# Side-chain changes in a minibinder against a YD repeat-containing protein

A tyrosine on a loop of the target offered a binder both an aromatic ring to lean against and a hydroxyl group for hydrogen bonding. It belonged to a YD repeat-containing protein from Pseudomonadota, and the sequence used may represent a single domain.

Target sequence: MRAMETKASQSLRYFTTYTGVALPFRLVNPIEEAELANRNTFIRASFDESGALIAFDKIVYGEIELSHRYAYDENGTLVGAEIVMPEEEPVVLRFDGAAAVSET

The binder was a helical miniprotein of 90 residues that met the target with its first two helices.

Starting design: MSEEELAEEAYRANLKILKKVAIREAERFLKKKAEHYKRVGPSEVSEDDFESLFDIYKIIYGGLGEMSDEEVKKKLKRDAEEFERRVRAQ

Predicted complex (target, then binder):
Amino acid sequence: MRAMETKASQSLRYFTTYTGVALPFRLVNPIEEAELANRNTFIRASFDESGALIAFDKIVYGEIELSHRYAYDENGTLVGAEIVMPEEEPVVLRFDGAAAVSET
Amino acid sequence: MSEEELAEEAYRANLKILKKVAIREAERFLKKKAEHYKRVGPSEVSEDDFESLFDIYKIIYGGLGEMSDEEVKKKLKRDAEEFERRVRAQ
Repeated sequence: MRAMETKASQSLRYFTTYTGVALPFRLVNPIEEAELANRNTFIRASFDESGALIAFDKIVYGEIELSHRYAYDENGTLVGAEIVMPEEEPVVLRFDGAAAVSET
Repeated sequence: MSEEELAEEAYRANLKILKKVAIREAERFLKKKAEHYKRVGPSEVSEDDFESLFDIYKIIYGGLGEMSDEEVKKKLKRDAEEFERRVRAQ
């Protein structure tokens, strides 16, 4: 019998920043929602049921300045990413195996 | 063309895109900071501002290993000081 319900999907987590020179970025230094009021910059992120990062927003002075969205195949391999910044055209990337080649 | 050559070409193309995004992100961040200074007066660069810029700078200047994290941090400190001088002069 399944006795437990979890509030799993769409729960938001917060981090101080990200690191990485390849996608997906790695979010670092998790923080609690209560800590947000004293920061100029933070990351707001969502994860799927398996724990894979599916999206994040970078919030600077209360506004979204960078967003990533990631798509994975059924094996958890990254197959797509979308990078959005205000006043810029979205960047759409596709991945085939370990290498990424995508143009719009 | 070999598998290795294709993978390297894809990595470099991806990094070029990420660098362009990171450069624009840094420019927007500094613009927001300058507007904040004008509204509320000069303030110190907060630790969260520095952390955010440091990760952006690592993509821009260290993505191919051309600068170490320490060299990137030193460059960021110098650029932040120069930025503050420019903002005060306006």

All the structures and binding outcomes described here were predicted by computer, and none was measured in an experiment.

## L18W

The first candidate put tryptophan in place of L18, a helix 1 leucine that rested against the target's L23 and F25. It was expected to be a weaker binder, so the start remained the working design. The tryptophan reached target residues V21, L23, I83 and L93 and hydrogen-bonded to the V21 backbone, but left F25. Despite its wider reach, the ring may have been too bulky to sit comfortably.

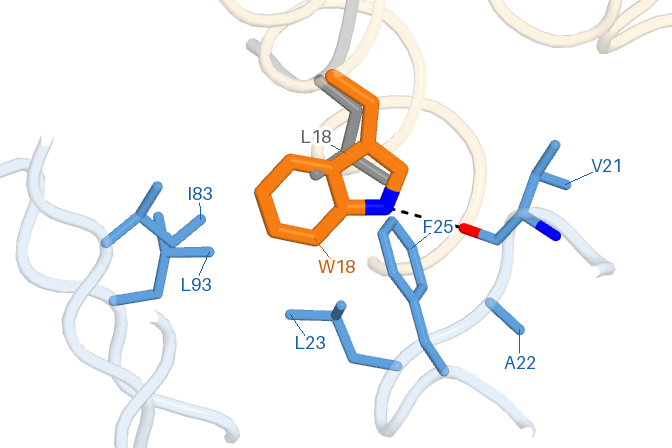
L18W, with the old side chain in gray, the new one in orange, and target residues including V21, L23 and F25 in blue. These views use one predicted model apiece and draw its polar contacts as dashes; the text goes by what most predictions agree on, which may be fewer bonds.

## I17V

Next door, the binder's I17 lay against the target's L93. Shortening it to valine left predicted binding about the same, and the mutation was not kept. Valine still reached L93, which probably explains the tolerance, although contacts with the target's A99 and F25 disappeared elsewhere.

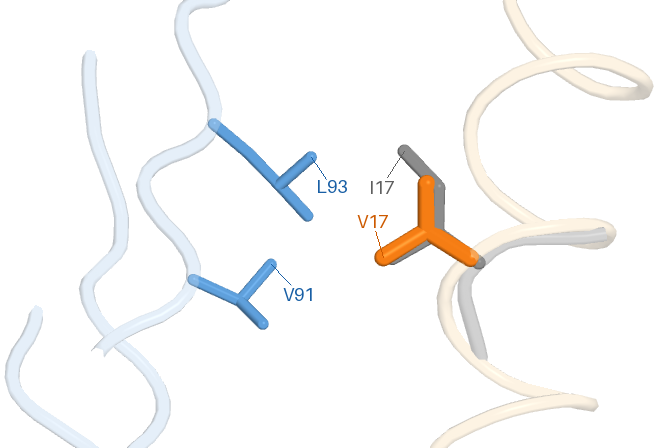
I17V beside the target's V91 and L93.

## R24L and D48L

This candidate replaced two charged residues with leucine. On helix 1, R24 touched the target's M85 and formed a salt bridge with E88. On helix 2, D48 lay against the target's R39 and N40 and hydrogen-bonded to the backbone of N40 and T41.

The pair was expected to bind about as well as the working design, which stayed in place. L24 retained contact with M85 and E88 without the salt bridge, while L48 had no lasting partner. The contacts do not explain why these losses cost so little.

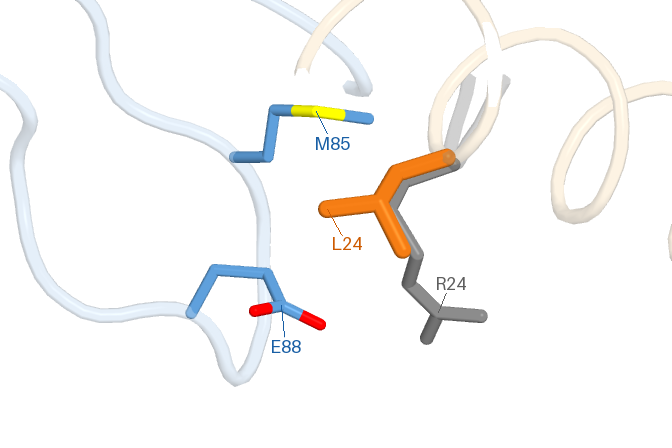
R24L with the target's M85 and E88.

## E25S and D55W

The binder's E25, on helix 1, hydrogen-bonded to the target's Y18, paired with its K58 and touched M85. D55, on helix 2, hydrogen-bonded to the target's T17 and leaned on Y18. With serine and tryptophan in their places, the candidate was expected to be a weaker binder and was dropped.

S25 only grazed the target, whereas W55 lay against Y18 and T19 and bonded to the Y18 backbone. Losing the glutamate's polar links was a plausible cause, but the tryptophan's bulk could also have contributed.

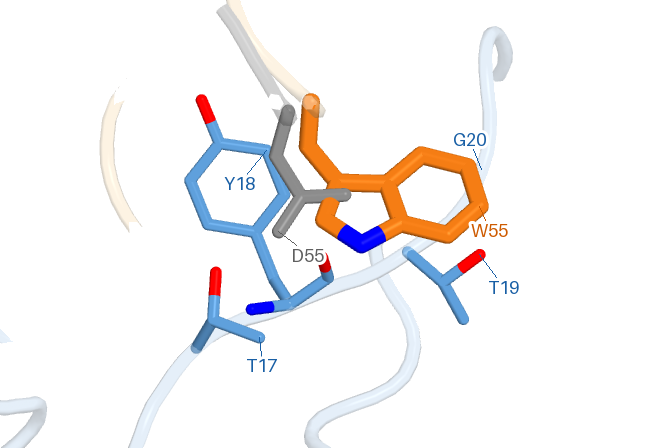
D55W alongside target residues T17, Y18 and T19.

## K33L

On helix 1, K33 hydrogen-bonded to the target's loop tyrosine, Y61. Changing it to leucine gave what was expected to be a stronger binder, and this became the working design.

L33 packed against Y61 instead of bonding to it. An exposed hydrogen bond often earns little because water competes for both partners, so covering the ring with a nonpolar side chain may have been the better trade.

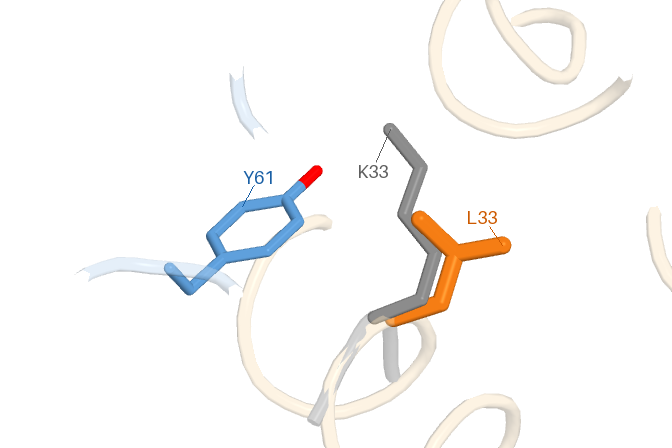
K33L next to the target's Y61.

## E4D and L15K

Both mutations fell early in helix 1, where E4 had no regular contact with the target and L15 merely brushed the target's V21. Predicted binding was essentially unchanged, and neither was carried forward. D4 stayed out of the interface, while K15 gained a hydrogen bond to the backbone of that valine, perhaps too exposed to add much.

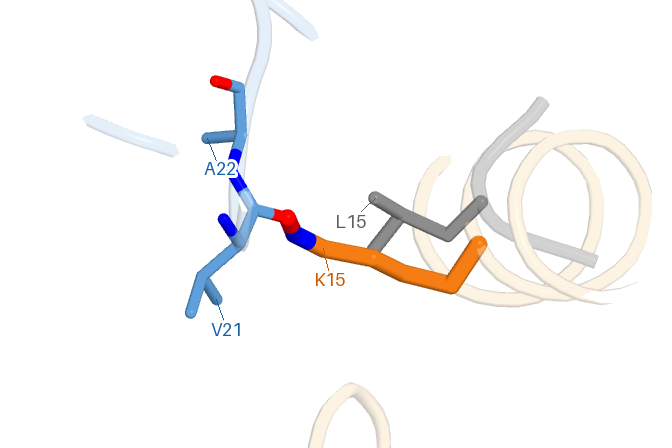
L15K near the target's V21 and A22.

## L18F and F29I

Here helix 1 gained a ring at one position and lost one at another. In the working design, L18 touched the target's L23, and F29 its V60. The candidate was expected to be a much weaker binder and was set aside.

F18 met the target's L23, I83 and L93, but I29 scarcely reached its K58 and V60. Crowding at position 18, a gap at position 29, or both could have been responsible.

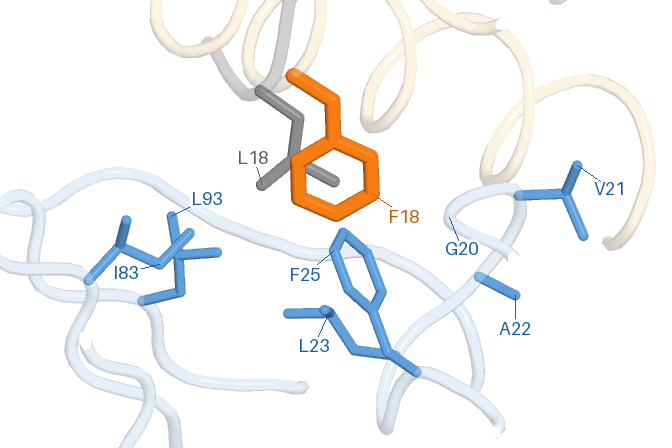
L18F among target residues including L23, I83 and L93.

## H36F

Late in helix 1, H36 also rested on the target's Y61. With phenylalanine there, the candidate was expected to be neither stronger nor weaker, and histidine stayed. F36 met the same tyrosine, suggesting that either ring could supply the packing.

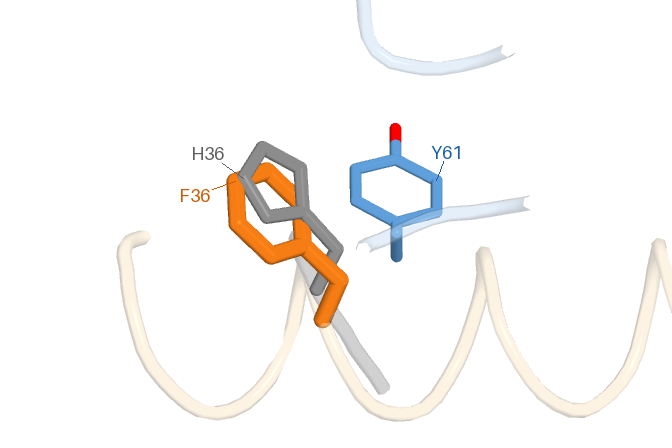
H36F beside the target's Y61.

## N14E and D49E

This candidate introduced a glutamate on each binding helix. N14, on helix 1, touched the target's L93, while D49, on helix 2, hydrogen-bonded to its N40 and Y61. A stronger binder was expected, and both mutations joined K33L in the working design.

E14 hydrogen-bonded to the backbone of the target's L23 and packed against L23 and F95. E49 preserved the aspartate's bonds and added packing against N40. Longer side chains may have reached their partners more easily, though the gain could not be assigned to either alone.

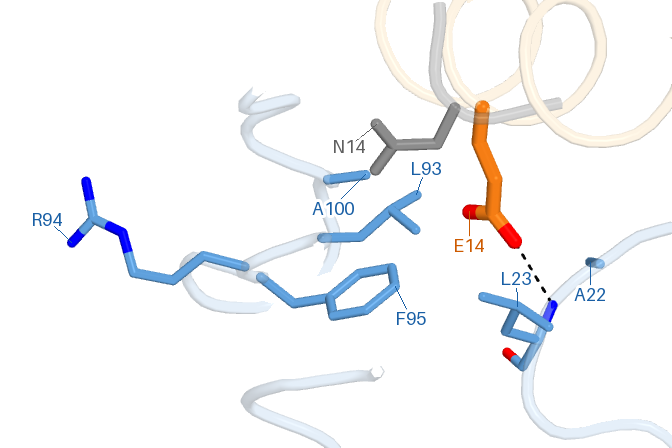
N14E with target residues including L23, L93 and F95.

## D48N and I56Q

On helix 2, D48 held the backbone of the target's N40 and T41, while I56 only skimmed the target's Y18 and K58. Turning both into amides was expected to make a weaker binder, so the working design stood.

N48 lost those hydrogen bonds and just brushed the target's R39, and Q56 remained peripheral. The missing bonds may have mattered, but D48L had shed them without evident cost in another pairing. Placing a polar group at position 56 might instead have disturbed the binder's own packing.

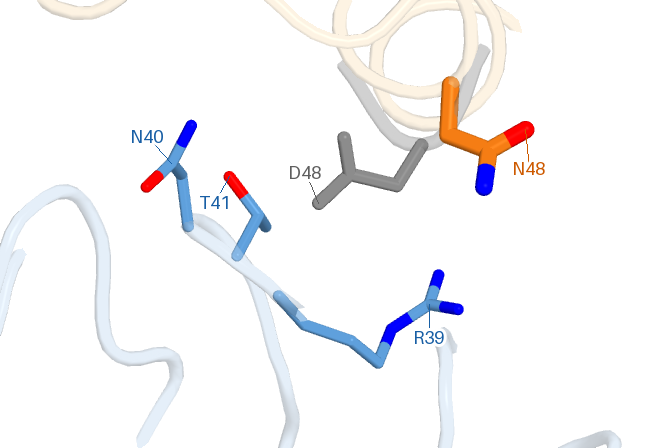
D48N facing the target's R39, N40 and T41.

## L18F

Phenylalanine now came alone to position 18, where the binder's leucine touched the target's A22 and L23. This candidate was expected to be a weaker binder, and leucine was retained.

The ring again reached the target's L23, I83 and L93, but the binder's E14 lost its backbone hydrogen bond to L23. Together with L18W, this suggested that an aromatic side chain here was too large and shifted neighbouring contacts.

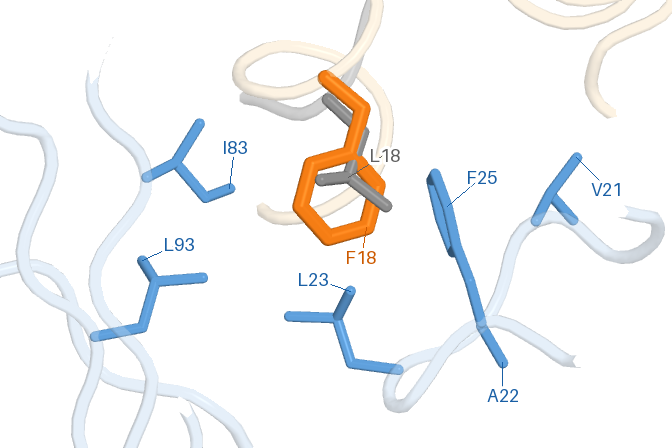
L18F amid the target's A22, L23, I83 and L93.

## R28K and D48S

R28, on helix 1, formed salt bridges with the target's E65 and E87, lay against M85 and P86, and bonded to the P86 backbone. It became lysine, while the binder's D48, partner of the target's N40 and T41, became serine. The result was expected to be a weaker binder and went no further.

K28 kept the backbone bond but switched its salt bridge to the target's E88, and S48 made only glancing contact. Lysine may have been a poor substitute for arginine's broad charged group, although its effect could not be separated from the serine's.

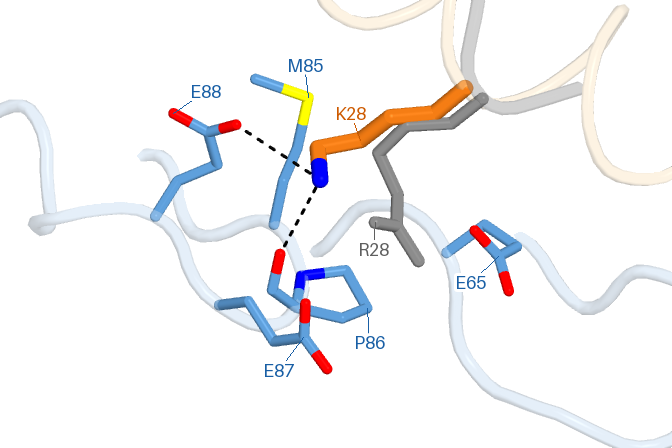
R28K with the target's E65, M85, P86, E87 and E88.

## E14Q and R86E

The binder's E14 touched the target's L23 and F95 and bonded to the L23 backbone, whereas R86, on helix 3, had no stable target partner. Mutating them to glutamine and glutamate made no appreciable difference to expected binding, and neither was adopted.

Q14 kept the backbone bond and lay against the target's A22 and L23, while E86 remained uninvolved. Length and hydrogen bonding therefore seemed more important than charge at position 14.

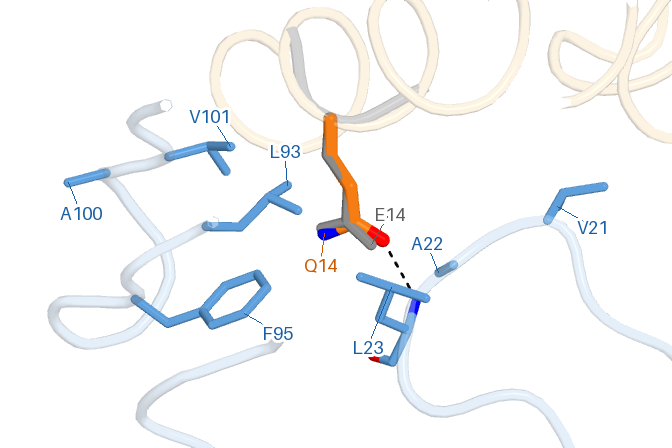
E14Q near target residues including A22, L23 and F95.

## K32Y and L33W

Adjacent helix 1 residues became aromatic in this candidate. K32 stretched across the target's V60 and Y61 and formed salt bridges with E63 and E65, while L33 covered Y61. The expectation was a far weaker binder, and the working design was left alone.

Y32 kept the packing and hydrogen-bonded to E65, but the salt bridges were gone, and W33 found no settled contact. Lost charge pairing and lost cover for Y61 were both plausible causes.

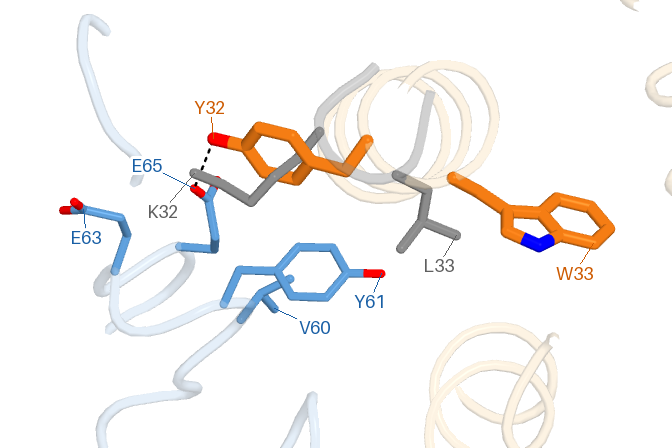
K32Y and L33W around the target's V60, Y61, E63 and E65.

## Y11F and D55A

Y11, on helix 1, made only light contact with the target's V21 and A22. D55, on helix 2, bonded to the target's T17 and rested on Y18. With their polar groups removed, the candidate was expected to be a stronger binder, and it became the working design.

F11 settled against V21 and A22 of the target, and A55 still touched Y18. The binder's K58 also gained a hydrogen bond to the target's T19. Less polar side chains may have been easier to bury along this stretch, but neither mutation was tried alone.

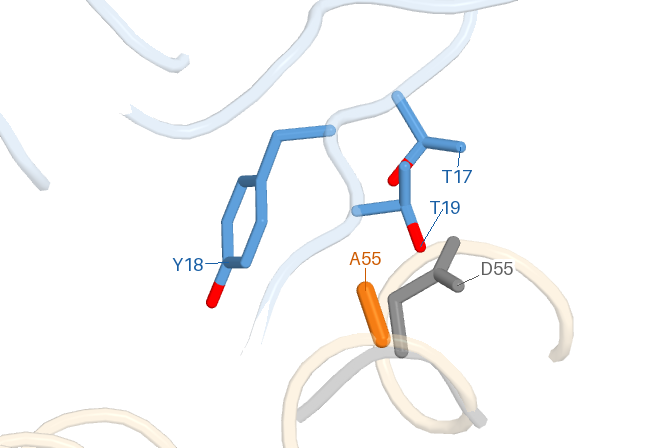
D55A beside the target's T17, Y18 and T19.

## F29L and S52N

By now F29, on helix 1, touched the target's T41, K58 and V60, and S52, on helix 2, hydrogen-bonded to that same lysine. Leucine and asparagine at these positions were expected to give comparable binding and were not retained.

L29 reached only V60. N52 kept the lysine bond and added others to the target's T17 and the T16 backbone, while nearby binder residues lost contacts with the target's N40. Gains and losses may have cancelled.

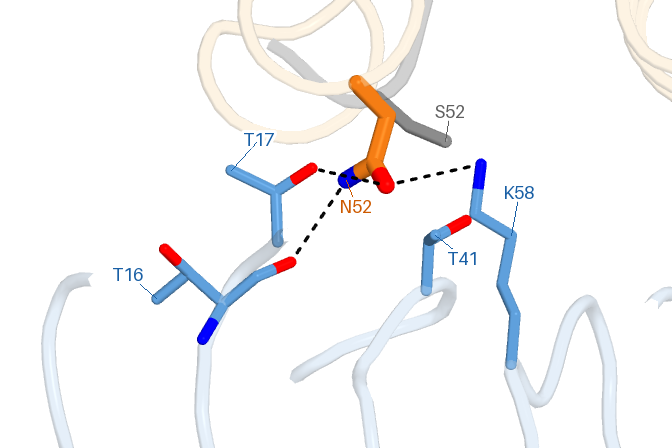
S52N among the target's T16, T17, T41 and K58.

## H36Y

The binder's H36, still against the target's Y61, was next changed to tyrosine. Expected binding held level, so histidine again remained. Y36 packed against Y61 as histidine and phenylalanine had, and its hydroxyl apparently added nothing useful.

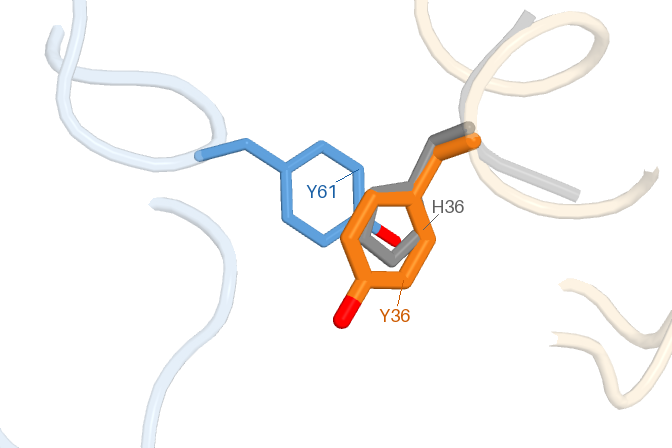
H36Y next to the target's Y61.

## A55Q and I59F

This candidate enlarged two helix 2 residues: A55, which touched the target's Y18, and I59, which touched its F25. It was expected to be a much weaker binder and was discarded.

Q55 left Y18 to lie against the target's T17 and bond to T19, and F59 moved from F25 to the target's G20 and V21. The binder's K58 lost its bond to T19, and F11 and L18 lost contact with the target's A22. Added bulk at either position may have spoiled the fit along this loop.

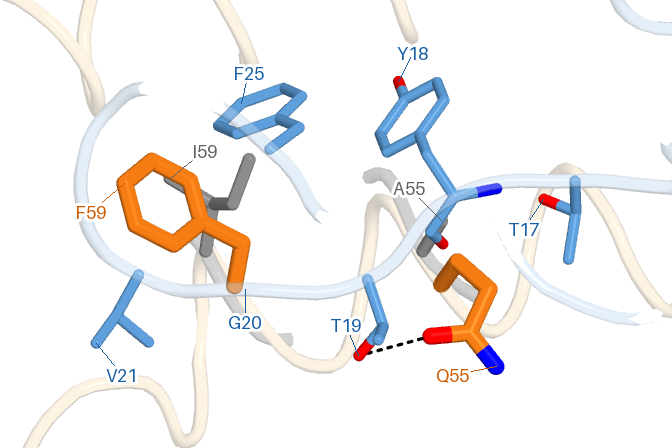
A55Q and I59F with target residues T17, Y18, T19, G20, V21 and F25.

## K33L, N14E, D49E, Y11F and D55A together

The best design of the series carried these five mutations and was expected to be a much stronger binder than the start, with a confidently predicted interface.

Final design: MSEEELAEEAFRAELKILKKVAIREAERFLKKLAEHYKRVGPSEVSEDEFESLFAIYKIIYGGLGEMSDEEVKKKLKRDAEEFERRVRAQ

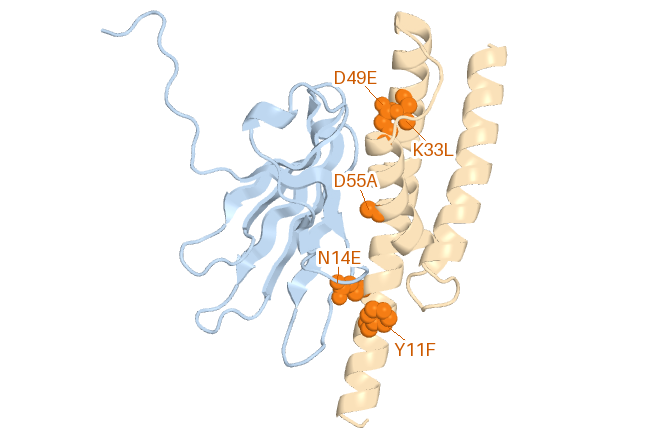
The whole final complex, with the target in pale blue, the binder in pale orange, and side chains that differ from the start as orange spheres.

## What this target wanted from a binder

Around the target's Y61, the predictions favored leucine at binder position 33 and accepted any of the rings tried at 36. Charged binder residues lined the neighbouring surface: K32 paired with the target's E63 and E65, R28 with its E65, and E25 with its K58. The binder's F29 covered the target's V60, while D48 and E49 hydrogen-bonded around the target's N40. Support for these charged residues and for F29 came only from paired mutations, and was mixed for D48 and F29.

Along the target's stretch from Y18 to F25, the predictions favored leucine at binder position 18 and, at 14, a glutamate or glutamine able to reach the backbone. They also favored phenylalanine at 11 together with alanine at 55, with isoleucine retained at 59. Nearby, isoleucine or valine at 17 served against the target's L93.

The predictions argued against aromatic residues at binder position 18, against making 32 and 33 aromatic together, and against enlarging 55 and 59 together. Across this surface, a side chain that touched more of the target did not reliably make a stronger predicted binder.